Q: The target is a leucine-rich repeat-containing N-terminal plant-type domain-containing protein from Cryptomeria japonica, possibly just one domain of it.

Target sequence: MISCNITCLHHERDALLSFMNKLDPAFLLHSWQGFNCCEWRGVECSSHTSNVVKLHHSRHRWSDERNSTLLTDLFQLKRLQHLDLSSNSLSGVLPKGLFALKELRHLDLSRNYFEGEIPKQFASLHNLAYLNLSRARFNGTIPYQLGNLSQLEFLDLSVAEESNWKHPFLISTISNNSTF

Starting minibinder: MTPNEKLFVALNEAKAALPPGSEVEIQIAFKAPDGNWVPLAVARTKDGDIILITVFRKDGETRVQIETEKAQ

A: Every structure and outcome here is computed, with no lab measurement behind it.

Q: Could Q27G give the binder a tighter hold on the target?

A: No, the predicted hold is looser. Gln27, in the binder's first strand, forms backbone hydrogen bonds with target Leu157 and Ser158 and packs against Ile142 and Leu157. Glycine keeps the bonds but loses that packing, and its flexibility probably suits a strand poorly.

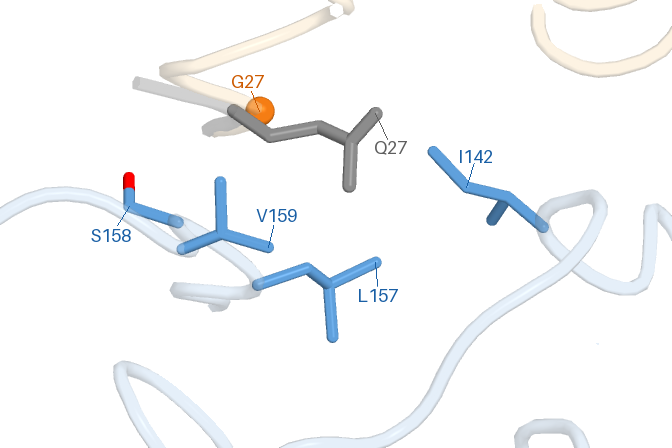
Q27G near target Ile142, Leu157 and Ser158, with the old side chain gray, the new one orange and target residues blue. Each close-up shows one of several predicted models, with close polar atoms joined by dashes; the text follows the consensus of the predictions, so the two can differ.

Q: Does F8T strengthen the predicted binding?

A: No, it gets far weaker. Phe8, on the binder's first helix, nestles among target Ile142, Tyr144, Gly147 and Leu155. The variant has no reliable pose, so its contacts are unknown, but small, polar threonine probably cannot fill this largely hydrophobic patch.

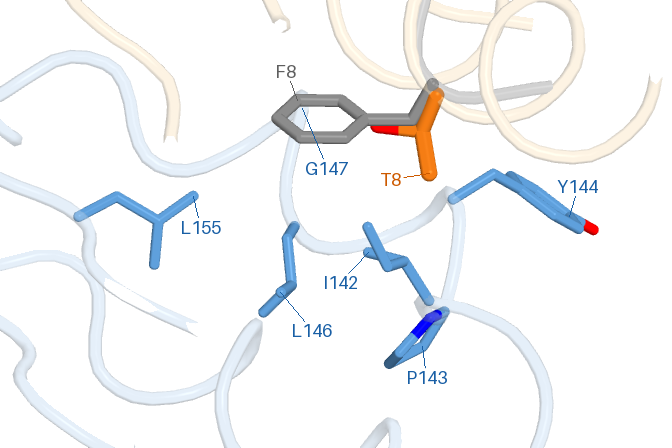
F8T, laid onto the earlier design's pose, with target Ile142, Tyr144, Gly147 and Leu155.

Q: Does the E5Q variant still hold onto the target as well as before?

A: Yes, about as well in the prediction. On the same helix, Glu5 rests against target Tyr144 and Asn148 and hydrogen-bonds to Asn148. Glutamine keeps that bond and packs against Tyr144 and Gly147, so the negative charge seems unnecessary. The starting sequence remains the working design.

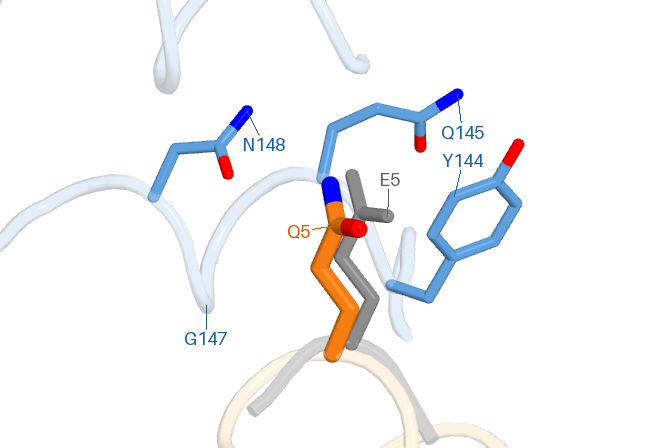
E5Q beside target Tyr144, Gly147 and Asn148.

Q: Does E69R cost us anything in binding?

A: No, predicted binding holds about level. Glu69, in the binder's fourth strand, lies against target Phe169, and arginine does too. That contact apparently tolerates either charge. The mutation is not kept.

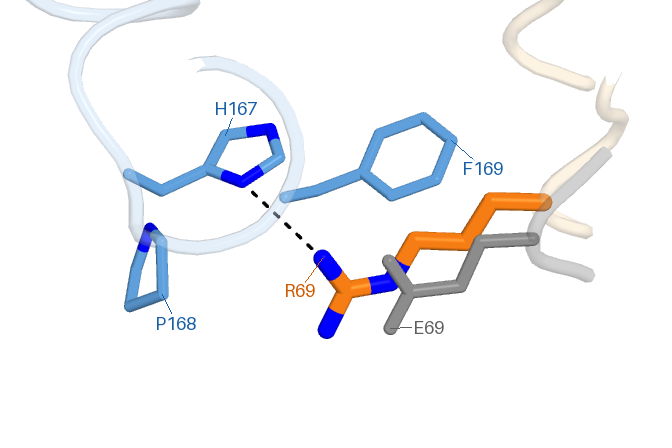
E69R with target His167, Pro168 and Phe169.

Q: Could N12S tighten the hold?

A: No, the modelled hold loosens. From the binder's first helix, Asn12 packs against target Thr141 and Ile142 and hydrogen-bonds to the Ile142 backbone. Serine only grazes Ile142. It is polar too, but seems too short to make that bond.

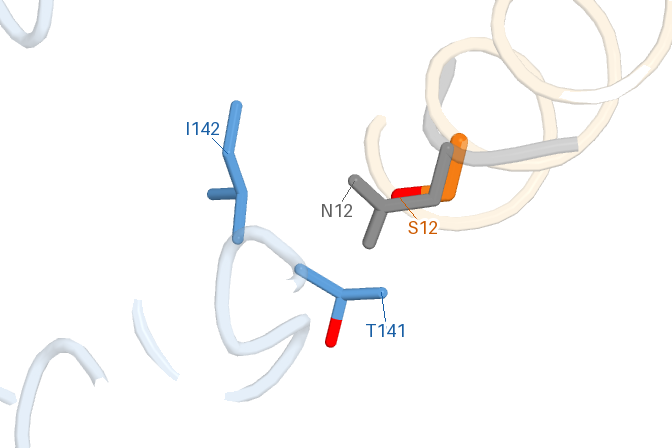
N12S next to target Thr141 and Ile142.

Q: Does V24I strengthen binding?

A: No, predicted binding stays about the same. Val24, in the binder's first strand, only brushes target Val159, and isoleucine's extra carbon adds no real contact. Valine stays.

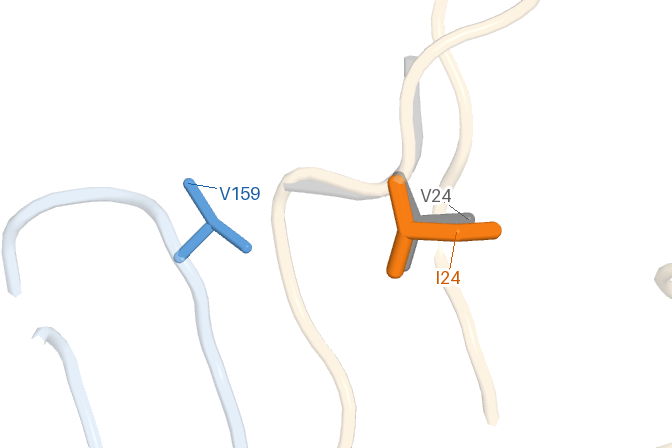
V24I near target Val159.

Q: Does the I26L variant hold on as well as the working design?

A: No, it is predicted to hold less well. Ile26, also in the first strand, packs against target Trp165 and Leu170. Leucine keeps both and adds Ser158, while binder Leu40 loses touch with target Leu170. Isoleucine branches close to the backbone, which may suit the strand and its neighbors better.

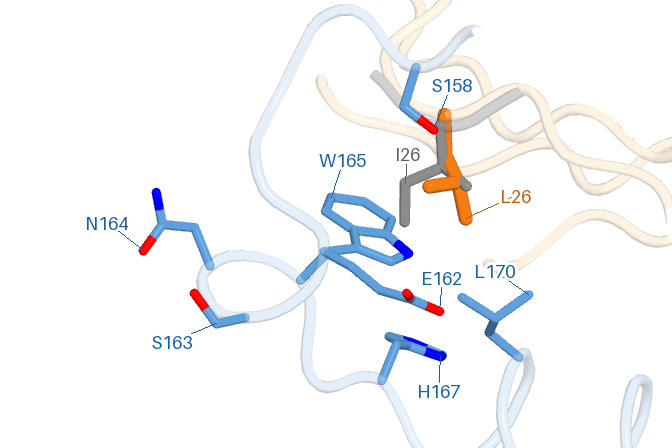
I26L with target Ser158, Trp165 and Leu170.

Q: Is there a binding cost to N4S?

A: No, computed binding is about unchanged. Asparagine and serine both meet target Gly147 from the binder's first helix. The salt bridge between binder Lys31 and target Glu153 disappears, suggesting it is dispensable in this variant. Asn4 stays.

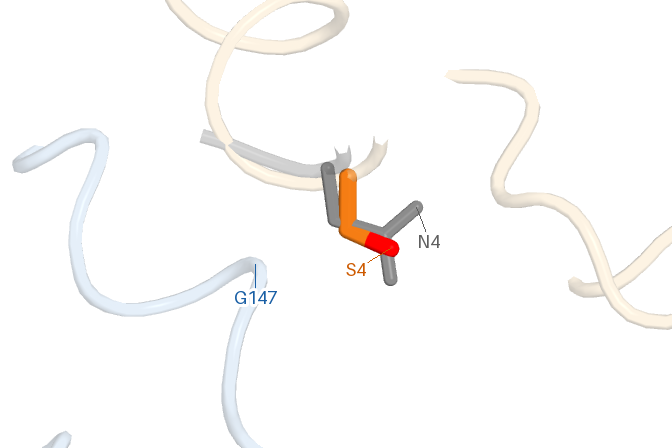
N4S beside target Gly147.

Q: Could I50V give a tighter grip?

A: No, the predicted grip stays similar. Ile50, in the binder's third strand, skims target His167 and Phe169. The smaller valine settles against His167 to no clear benefit, so the working design is still the starting one.

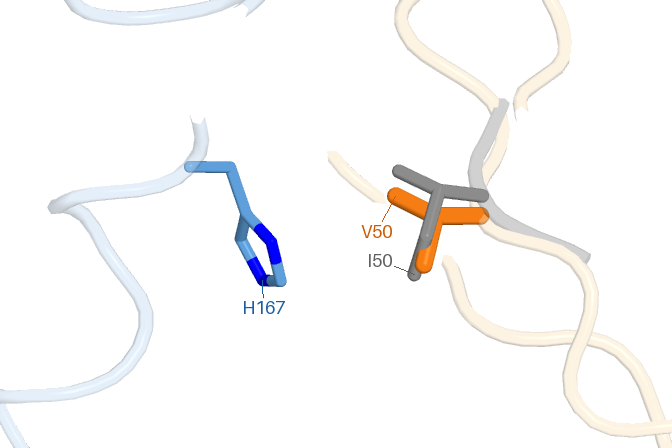
I50V near target His167.

Q: Does Q27V strengthen binding?

A: Yes, it strengthens predicted binding. Valine keeps the backbone bonds to target Leu157 and Ser158 and the packing against Leu157, though it gives up Ile142. Glycine lost Ile142 too, so the likelier difference is that valine still meets Leu157 and favors a strand. Q27V enters the working design.

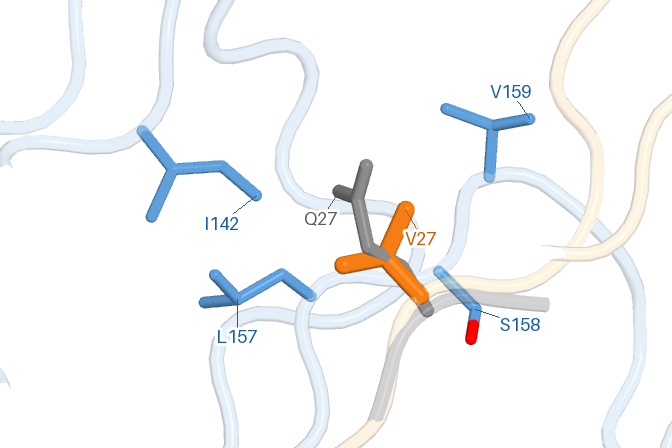
Q27V with target Ile142, Leu157 and Ser158.

Q: Does the working design hold on as well with P39L added?

A: Yes, and the prediction is better still. Neither proline nor leucine at this spot in the binder's second strand touches the target steadily. Elsewhere, binder Ile26 gains contact with target Ser158, while binder Lys31 and Trp37 lose contacts with target Leu152 and Glu153, respectively. Those shifts don't explain the gain. Leucine supplies the backbone NH that proline lacks, which may steady the binder's sheet. P39L is kept.

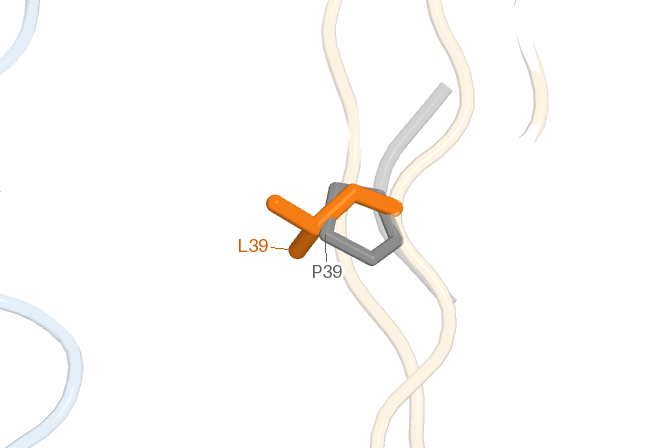
P39L, with no target residue close enough to draw.

Q: Does V27Q cost us anything now?

A: No, predicted binding holds. Glutamine keeps valine's backbone bonds and packing against target Leu157, and adds a hydrogen bond to that residue's backbone, while binder Asn12 loses its packing against target Ile142. Valine's earlier advantage does not show alongside Leu39, so it may depend on context. Val27 stays.

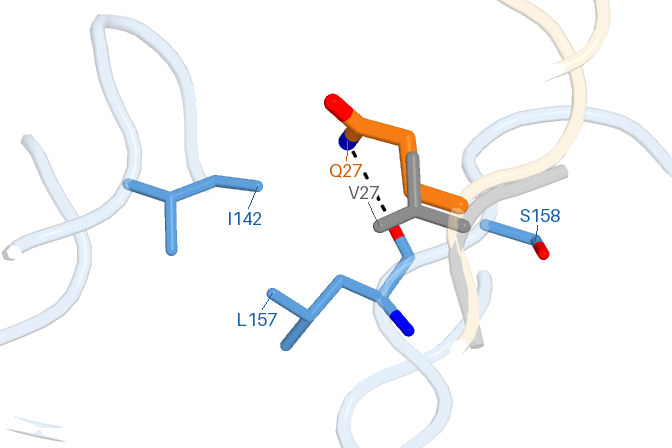
V27Q with target Ile142, Leu157 and Ser158.

Q: Could W37L give the binder a tighter hold?

A: Yes, the modelled hold is tighter. Trp37, in the binder's second strand, presses against target Gly147 and Leu152, whereas leucine hardly reaches Leu152. Lost contact alone doesn't account for a gain, but the bulky ring may have crowded this spot. W37L joins the working design.

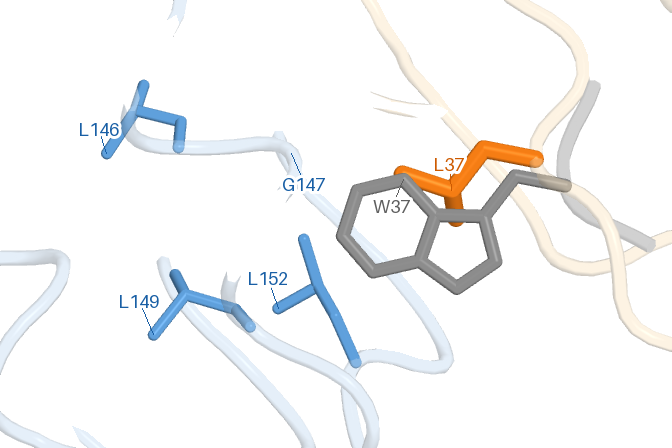
W37L near target Gly147 and Leu152.

Q: Does A29K strengthen binding?

A: No, predicted binding gets far weaker. Ala29, in the binder's first strand, packs against target Leu155 and pairs with its backbone. Lysine still touches Leu155 and hydrogen-bonds to the target's Leu152 backbone, but the pairing with Leu155 is lost, as is that of binder Lys31 with target Glu153. The long, charged side chain probably pries the strands apart. Alanine stays.

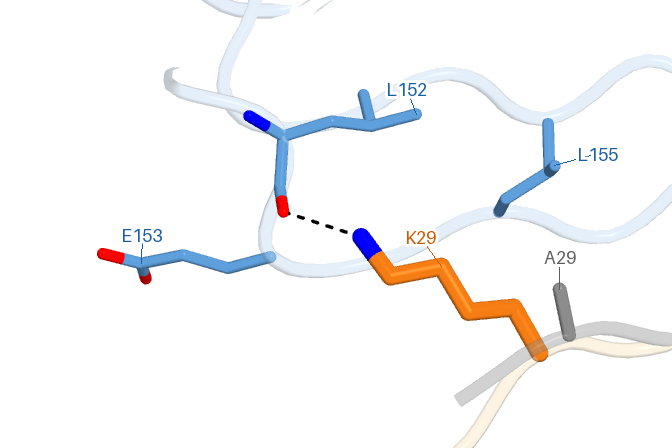
A29K with target Leu152, Glu153 and Leu155.

Q: Does the present working design hold on as well with E5Q?

A: Yes, about as well by prediction. Glutamine again keeps the hydrogen bond to target Asn148 and the contacts with Tyr144 and Gly147, though it no longer packs against Asn148. Charge seems to matter little here too, and Glu5 stays.

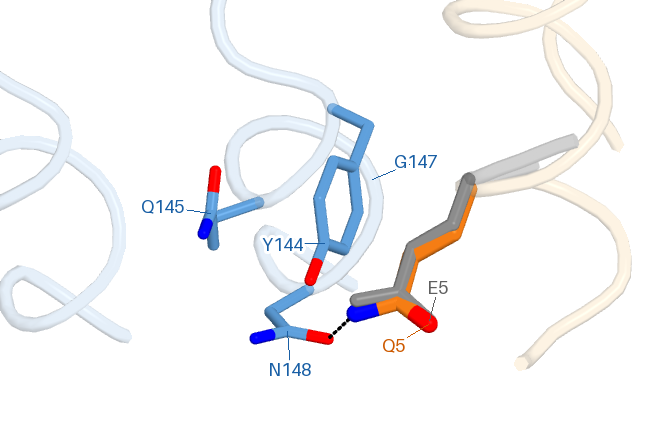
E5Q with target Tyr144, Gly147 and Asn148.

Q: Which design is best overall?

A: The one carrying Q27V+W37L+P39L. Its interface is confidently modelled, and its predicted binding is far better than the starting design's.

Final sequence: MTPNEKLFVALNEAKAALPPGSEVEIVIAFKAPDGNLVLLAVARTKDGDIILITVFRKDGETRVQIETEKAQ

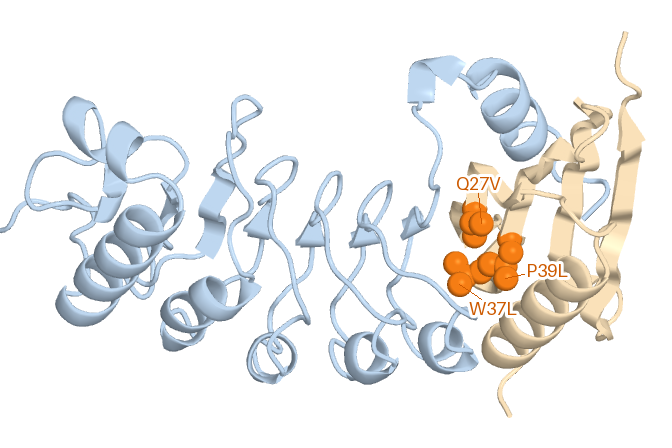
The final complex, with the target pale blue, the binder pale orange and the side chains that differ from the start as orange spheres.

Q: What does this target want from a binder?

A: The predictions favor a binder strand whose backbone pairs with the target's along Glu153 to Ala160, through binder positions 25, 27, 29 and 31. That strand does best with small alanine at 29, isoleucine over leucine at 26 against target Trp165 and Leu170, and a side chain at 27 that reaches target Leu157, valine or glutamine.

On the binder's helix, they favor a large hydrophobic ring at 8, among target Ile142, Tyr144 and Leu155, and asparagine at 12 to reach the Ile142 backbone. Either glutamate or glutamine at 5 can bond to target Asn148. In the binder's second strand, leucine is preferred at 37 and 39. Binder Val38, Thr54 and Phe56 also cover target Phe180, though no trial tests them.

Binder positions 4, 24, 50 and 69 tolerate the swaps tried. The predictions argue most strongly against threonine at 8 and lysine at 29, and also against glycine at 27, serine at 12, tryptophan at 37 and proline at 39.